The starting design is an antibody Fv against a VRR-NUC domain-containing protein from Pseudomonadota. Its heavy chain lies across helices from both ends of the target's sequence, while its light chain meets the N-terminus.

Target sequence: MLESYIERAVCRHAQSTGWIVRKLQWAGRISGPDRFFAKAGRVVLIEFKQTGKRPNKAQAREIHRLKSHGVEVHAVDTIEDGIRILGGKHPARSDADII

Starting design: VH: QVQLVQSGAEVKKPGASVKVSCKAFGYTFTDYLIHWVRQAPGQGLEWVGWIFPYSGFTNYAQKFQGRVTMTRDTSISTAYMELSRLRSDDTAVYYCARRGDAQKNKDALKYWGQGTMVTVSS VL: DIQMTQSPSSVSASVGDRVTIACRASQSIDNGLNWYQQRPGKAPQLLIYAASNLQSGVPSRFSGSGSGTDFTLTINSLQPEDFATYYCQQVYSESFTFGGGTKLEIK

Here is the predicted structure of the unmutated complex.
Amino acid sequence: MLESYIERAVCRHAQSTGWIVRKLQWAGRISGPDRFFAKAGRVVLIEFKQTGKRPNKAQAREIHRLKSHGVEVHAVDTIEDGIRILGGKHPARSDADII
Amino acid sequence: QVQLVQSGAEVKKPGASVKVSCKAFGYTFTDYLIHWVRQAPGQGLEWVGWIFPYSGFTNYAQKFQGRVTMTRDTSISTAYMELSRLRSDDTAVYYCARRGDAQKNKDALKYWGQGTMVTVSS
Amino acid sequence: DIQMTQSPSSVSASVGDRVTIACRASQSIDNGLNWYQQRPGKAPQLLIYAASNLQSGVPSRFSGSGSGTDFTLTINSLQPEDFATYYCQQVYSESFTFGGGTKLEIK
Repeated sequence: MLESYIERAVCRHAQSTGWIVRKLQWAGRISGPDRFFAKAGRVVLIEFKQTGKRPNKAQAREIHRLKSHGVEVHAVDTIEDGIRILGGKHPARSDADII
Repeated sequence: QVQLVQSGAEVKKPGASVKVSCKAFGYTFTDYLIHWVRQAPGQGLEWVGWIFPYSGFTNYAQKFQGRVTMTRDTSISTAYMELSRLRSDDTAVYYCARRGDAQKNKDALKYWGQGTMVTVSS
Repeated sequence: DIQMTQSPSSVSASVGDRVTIACRASQSIDNGLNWYQQRPGKAPQLLIYAASNLQSGVPSRFSGSGSGTDFTLTINSLQPEDFATYYCQQVYSESFTFGGGTKLEIK
């Protein structure tokens, strides 16, 4: 399944369920996640891949770095995973995490 | 064991609607898309659409937009496909299907229901 | 939409023969192609996924090859149980288009 199809299906579902959906361009970076999702204080970044594909080494490193700084980031290669991620609750955050 | 069990054969008149069911066994129903595929007598396979039981989100082939409705009941692990304003060329066997679990067969329809014959005749 | 053209539409062969079935996509689909077997009165069964990968439990006499636009299903040493119709399916784009099918008749 083509990554653009997976991306469009997940983005359409996210929009229909009240998410802000944006395409990301990273100044000075080509390996950052493609999509931004925001709803009710939750921000999620998603890198979409063609079915059966994984992030390349540069993409995987960038995803790991973002996660290590508390950003919710996922790589998905199925519609099911993309929709399920955006249908789940985000981790509880303490006030210390906000600052 | 993954299994998909469909409702029995239906005979309908033109202009009516039909609702076919597909009950899932042996896996978590809400984890996978359910695809619907039809086959007119002596003809090839035609994709109708899919539903994601987790959210109820659907995607339909353009040919069926406005006539097909896919729903589910997660409490009984059952997906439904309803086709309205039936015509004689909707006469077909309707299958539900689910993808495989392996890394590379995630797009392949590995598990199929037994099919439901829908006959539309005057 | 991506059109899938299967050839031949039917073939008659003897037990032990080698049979080749072709499928052509109207545009490149990389390896996003599946093959299914459908025996009379039965649901389709997955044979090959991602152009060349044999599904678990499928006999090794079946093989798939190709990428891009031209794909082949090969059955070596045809058996009586191989009497069926075979379909290719593209899963690269959102339409999931099937080929028209190839009916394999065993004398």

Every structure here is predicted, and every outcome is inferred from those predictions rather than measured. Binder residues carry the prefix H: (heavy) or L: (light), target residues have none, and numbering is sequential along each chain.

Initially, H:Trp50 and H:Phe52 cover Ile79, Glu80 and Ile83, beside salt bridges from H:Arg99 to Glu80 and from H:Asp31 to Arg84. L:Val91 and L:Tyr92 pair with the backbone of Met1 and Leu2.

The first candidate changes H:tyrosine 32 to alanine and H:phenylalanine 52 to asparagine, and predicted affinity falls sharply. The tyrosine only grazed Glu80, whereas the phenylalanine rested against Glu80 and Ile83. No reliable pose emerges, perhaps because aromatic bulk is lost.

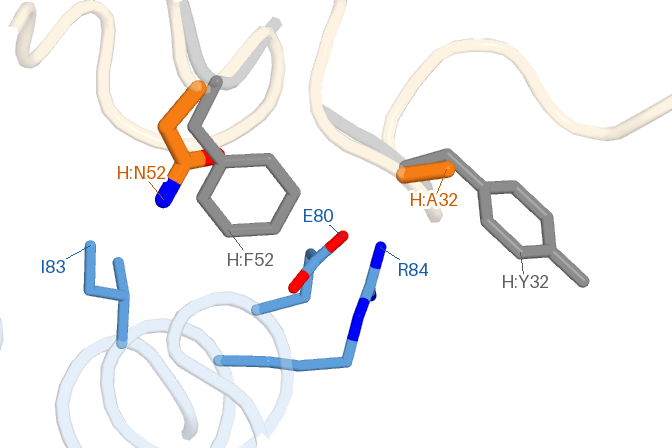
H:tyrosine 32 to alanine and H:phenylalanine 52 to asparagine are overlaid on the earlier pose, with old side chains gray, new ones orange and target Glu80, Ile83 and Arg84 blue. Throughout, dashed lines are the polar contacts of just the one model drawn; a bond that most other predictions lack is treated as absent in the text.

Changing L:tyrosine 92 to threonine leaves predicted affinity about level. Threonine still touches Leu2 but loses the backbone hydrogen bond, possibly offset by a new bond from H:Asn59 to Arg12. The starting design remains the current lead.

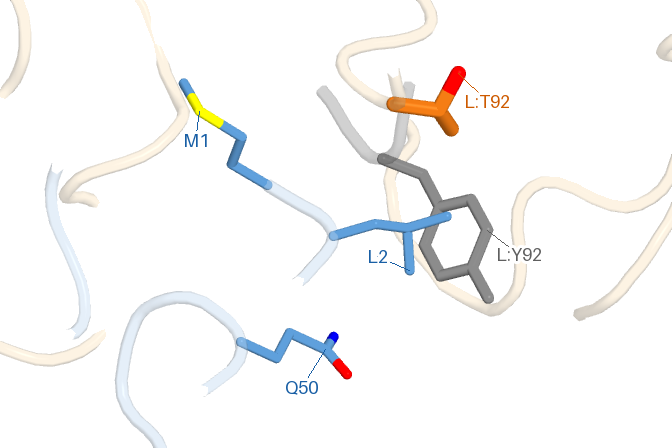
L:tyrosine 92 to threonine is shown with Met1, Leu2 and Gln50.

A candidate combining H:phenylalanine 57 to tyrosine with L:glutamate 94 to aspartate scores above the current lead and takes its place. The ring keeps His13 and trades Arg12 for Ile83, while the shorter acid preserves the Tyr5 contact and the Arg8 salt bridge. Covering nonpolar Ile83 may help, but heavy-chain hydrogen bonds to Tyr5 disappear, and neither replacement can be credited alone.

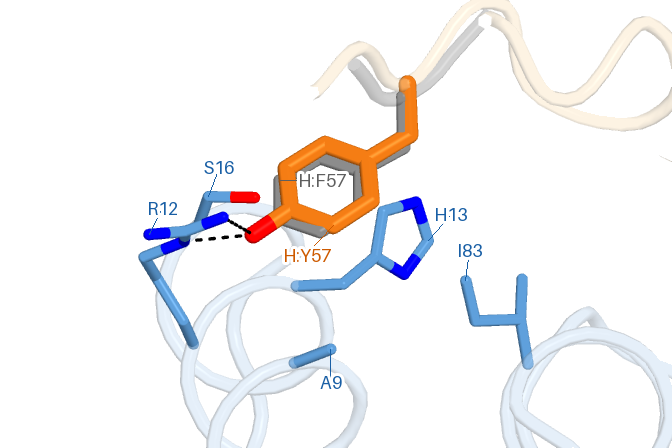
H:phenylalanine 57 to tyrosine is shown with Arg12, His13, Ser16 and Ile83.

With H:leucine 33 to histidine and L:aspartate 30 to serine, predicted affinity falls steeply. The leucine lay against Glu80 and bonded to it through the backbone, while the aspartate merely brushed Gln50. The candidate cannot be placed with confidence; a polar ring may fit the leucine's space poorly.

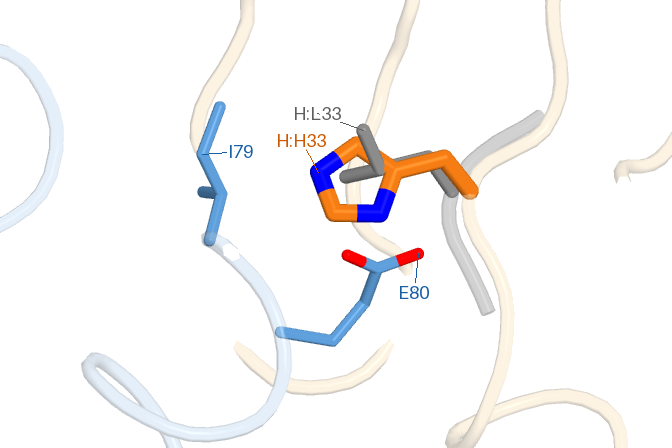
H:leucine 33 to histidine is overlaid on the earlier pose beside Ile79 and Glu80.

Changing L:glycine 32 to leucine makes predicted affinity rise. Glycine had no stable contact, whereas leucine reaches Met1 and Gln50, and H:Lys106 now meets Thr78. The nonpolar side chain probably fills unused space by the N-terminus, and it is carried forward.

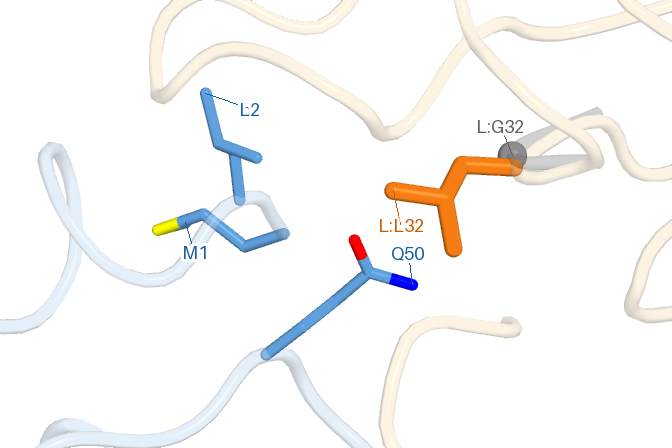
L:glycine 32 to leucine is shown with Met1, Leu2 and Gln50.

The replacement of H:phenylalanine 52 to lysine scores far below the current lead. There the ring covers Glu80, Ile83 and Arg84; with lysine, no dependable pose is found. A flexible, charged chain seems a poor substitute for a flat nonpolar face.

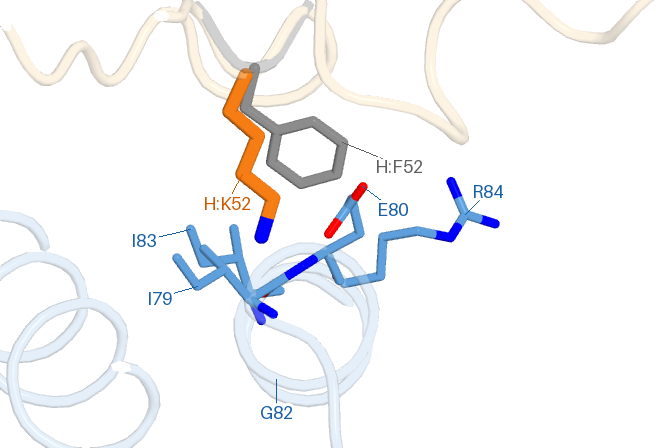
H:phenylalanine 52 to lysine is overlaid on the earlier pose beside Glu80, Ile83 and Arg84.

Together, H:aspartate 31 to serine and H:leucine 33 to methionine score about even with the current lead and are not kept. Serine exchanges the Arg84 salt bridge for a backbone hydrogen bond, while methionine retains the Glu80 contacts and adds Ile79. The effects may be small or may cancel.

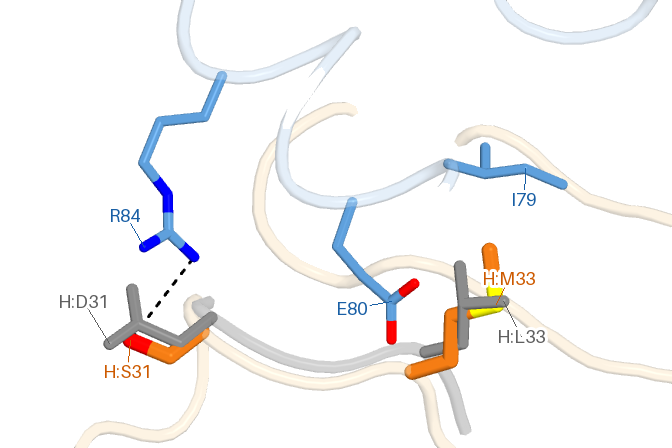
H:aspartate 31 to serine and H:leucine 33 to methionine appear with Ile79, Glu80 and Arg84.

Next come H:tyrosine 32 to histidine and L:phenylalanine 96 to tryptophan, and predicted affinity rises. Where tyrosine skimmed Glu80, histidine sits against it and hydrogen-bonds to both Glu80 and Arg84, although H:Asp31 loses its salt bridge. Tryptophan makes less contact with Met1 than phenylalanine did. Histidine, able to donate and accept hydrogen bonds, is the likelier contributor, but is not tested alone. Both replacements enter the current lead.

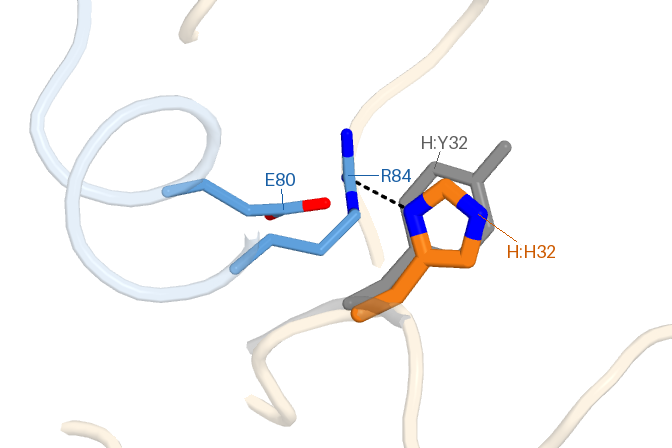
H:tyrosine 32 to histidine appears with Glu80 and Arg84, the old binder overlaid on the new pose.

Pairing H:phenylalanine 52 to methionine with H:aspartate 107 to phenylalanine brings a large fall in predicted affinity. In the current lead, H:Phe52 spans His13, Ile83, Arg84 and Gly87; methionine gains Glu80 but loses His13 and Gly87. H:Phe107 touches Thr51 without the aspartate's hydrogen bond. Either loss could matter.

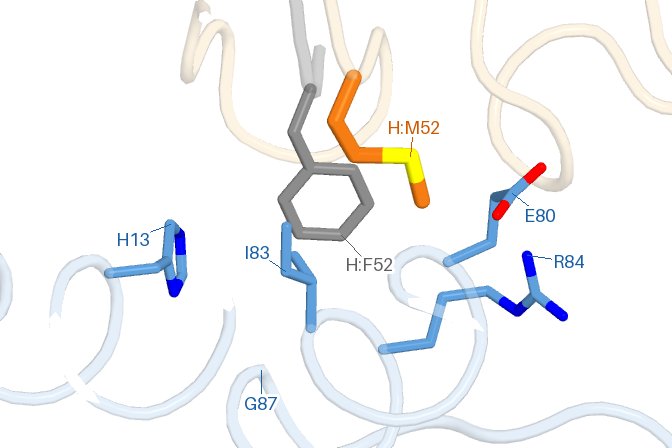
H:phenylalanine 52 to methionine is shown with His13, Glu80, Ile83, Arg84 and Gly87.

The candidate carrying H:aspartate 31 to serine and H:histidine 32 to tyrosine scores below the current lead. Both positions lose their hydrogen bonds and keep only glancing contact. Since the serine was tolerated in an earlier pair, this suggests, without proving, that the histidine's bonds to Glu80 and Arg84 are valuable.

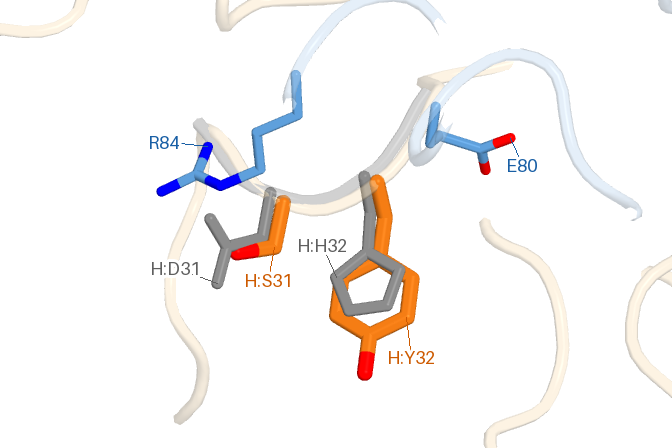
H:aspartate 31 to serine and H:histidine 32 to tyrosine appear with Glu80 and Arg84, the old binder overlaid on the new pose.

On changing H:phenylalanine 52 to leucine, predicted affinity falls a long way. Leucine meets Glu80 and Ile83 but misses His13, Arg84 and Gly87, and both H:His32 and H:Leu33 lose hydrogen bonds to Glu80. Hydrophobicity alone apparently cannot replace the ring's breadth.

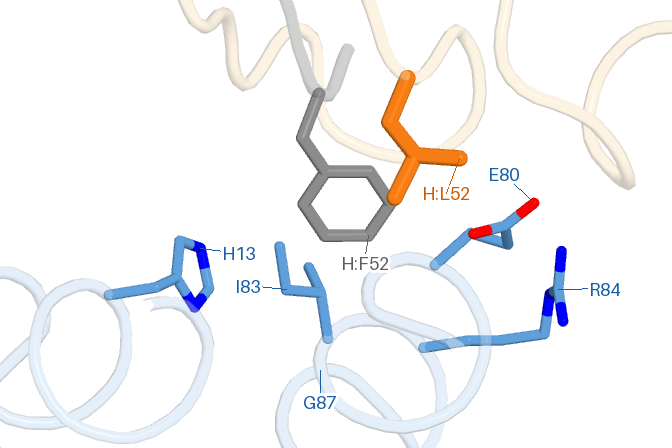
H:phenylalanine 52 to leucine is shown with His13, Glu80, Ile83, Arg84 and Gly87.

Another candidate, H:arginine 99 to phenylalanine, scores far below the current lead and yields no trustworthy pose. Arginine forms salt bridges with Glu80 and Asp81 and a hydrogen bond with Thr78, none of which a phenyl ring can supply. Matching this acidic patch appears to outweigh any repulsion from nearby Arg84.

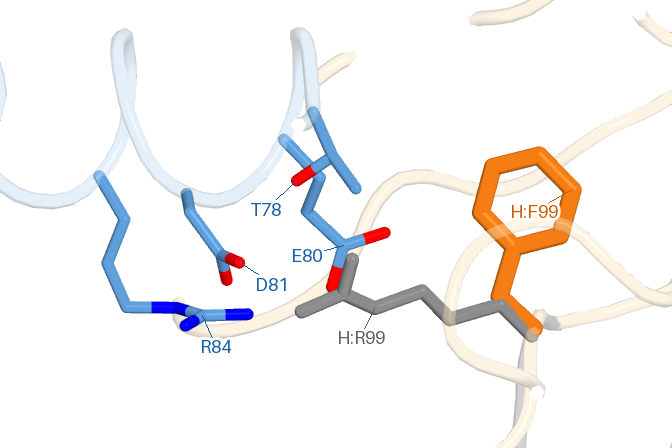
H:arginine 99 to phenylalanine is overlaid on the earlier pose beside Thr78, Glu80, Asp81 and Arg84.

When H:tyrosine 57 to glutamine accompanies L:leucine 32 to serine, predicted affinity falls heavily. Glutamine leaves His13 and Ser16 to bond with the Ala9 backbone, and serine swaps packing against Met1, Gln50 and Thr51 for a hydrogen bond to Gln50. The pose shifts, suggesting that these polar links do not replace the lost surface contact.

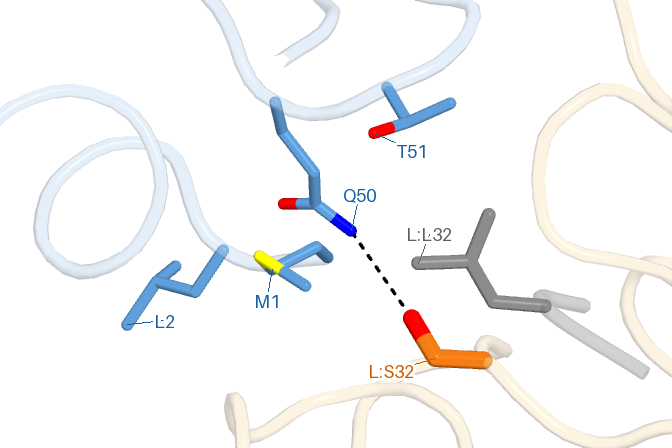
L:leucine 32 to serine is shown with Met1, Leu2, Gln50 and Thr51.

With H:alanine 102 to lysine, the design scores far below the current lead. Alanine scarcely reached Asp81, and lysine finds no lasting partner despite its complementary charge. Elsewhere, H:His32 loses Glu80 and H:Trp50 loses Ile83, but the local contacts do not explain why.

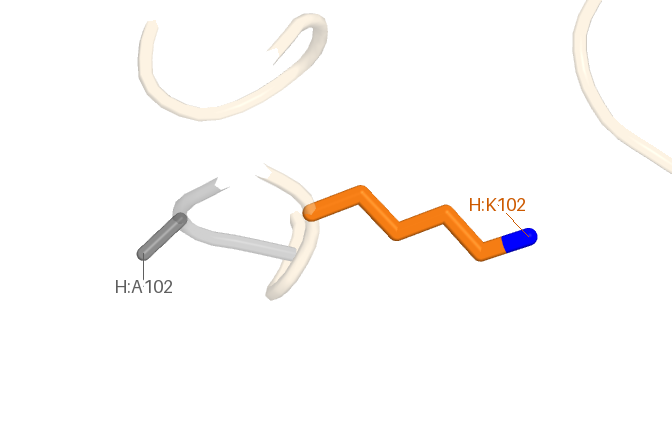
H:alanine 102 to lysine appears with the old binder overlaid on the new pose and no target residue near enough to draw.

Combining H:histidine 32 to asparagine and H:tyrosine 54 to histidine makes predicted affinity fall greatly. Asparagine, though polar, does not reproduce the bonds to Glu80 and Arg84. H:His54 meets Arg84 instead of Gly87 and Gly88, and H:Ser55 loses its bond to His13. Shorter reach at either position could be responsible.

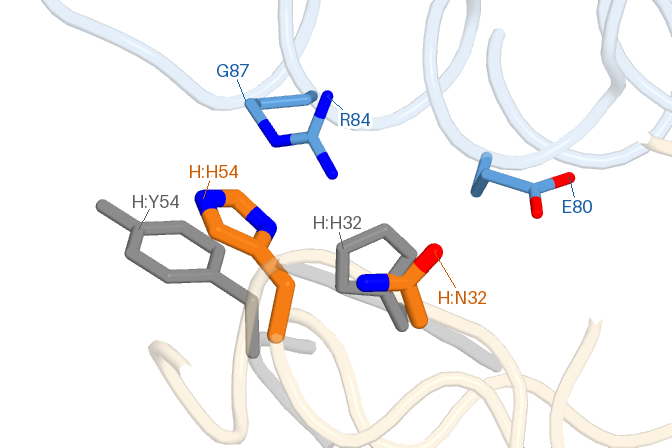
H:histidine 32 to asparagine and H:tyrosine 54 to histidine appear with Glu80, Arg84 and Gly87, the old binder overlaid on the new pose.

After changing L:tyrosine 92 to phenylalanine, predicted affinity is essentially unchanged, and the current lead stays. Both the backbone bond and the packing with Leu2 survive, so the hydroxyl seems dispensable.

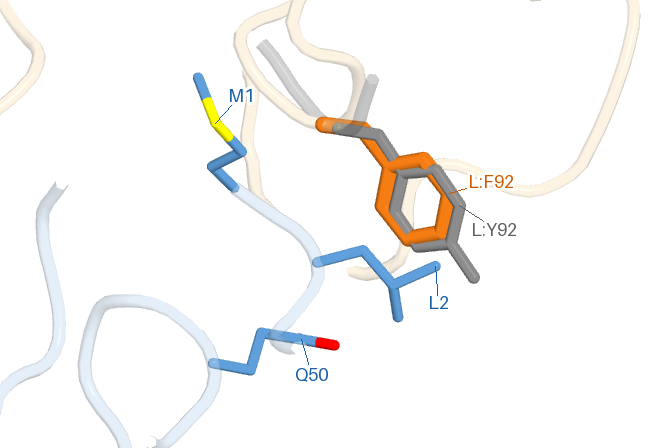
L:tyrosine 92 to phenylalanine is shown with Met1, Leu2 and Gln50.

A candidate with H:leucine 33 to methionine and H:phenylalanine 52 to leucine scores far below the current lead. Methionine adds Ile79 but loses the backbone bond to Glu80, and H:Leu52 again gives up His13, Arg84 and Gly87. That leucine caused a large fall alone, so it probably accounts for this one.

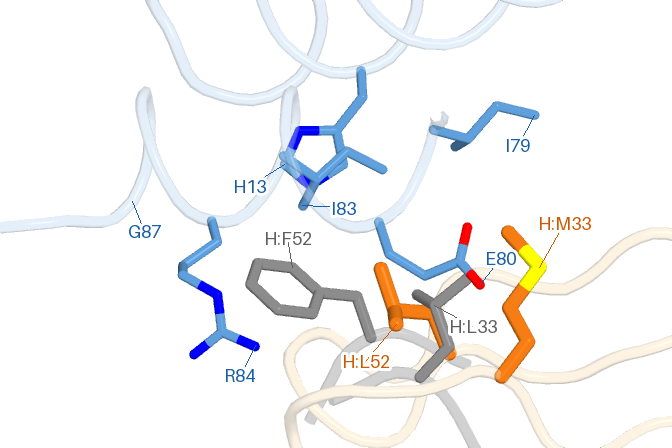
H:leucine 33 to methionine and H:phenylalanine 52 to leucine appear with His13, Ile79, Glu80, Ile83, Arg84 and Gly87.

The best design overall has acquired H:His32, H:Tyr57, L:Leu32, L:Asp94 and L:Trp96. It scores far above the starting design, and its interface is predicted with confidence.

Final design: VH: QVQLVQSGAEVKKPGASVKVSCKAFGYTFTDHLIHWVRQAPGQGLEWVGWIFPYSGYTNYAQKFQGRVTMTRDTSISTAYMELSRLRSDDTAVYYCARRGDAQKNKDALKYWGQGTMVTVSS VL: DIQMTQSPSSVSASVGDRVTIACRASQSIDNLLNWYQQRPGKAPQLLIYAASNLQSGVPSRFSGSGSGTDFTLTINSLQPEDFATYYCQQVYSDSWTFGGGTKLEIK

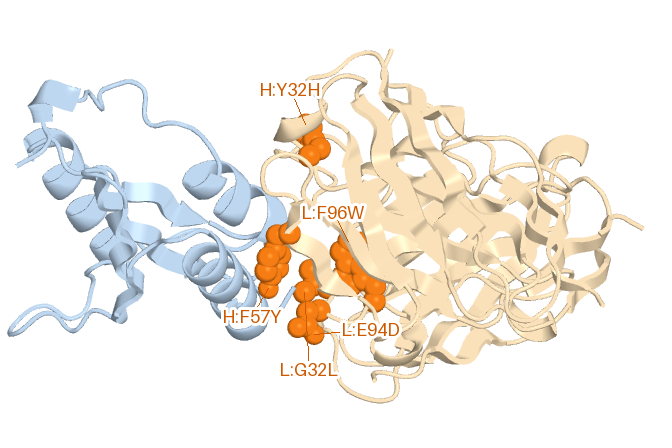
The final complex shows the target in pale blue, the binder in pale orange and side chains that differ from the start as orange spheres.

Against this target, the predictions favor phenylalanine at H:52, spanning His13 and the helix around Ile83, and arginine at H:99, facing Glu80 and Asp81. They also favor a nonpolar side chain such as leucine at L:32, beside Met1. Less certainly, because the evidence comes from paired replacements, they favor a hydrogen-bonding histidine at H:32, an aliphatic residue at H:33, tyrosines at H:54 and H:57, and aspartate at H:107. L:92 is more permissive, accepting threonine or phenylalanine against Leu2. The predictions argue against nonaromatic residues at H:52, an uncharged ring at H:99, lysine at H:102, and trading broad packing for isolated hydrogen bonds.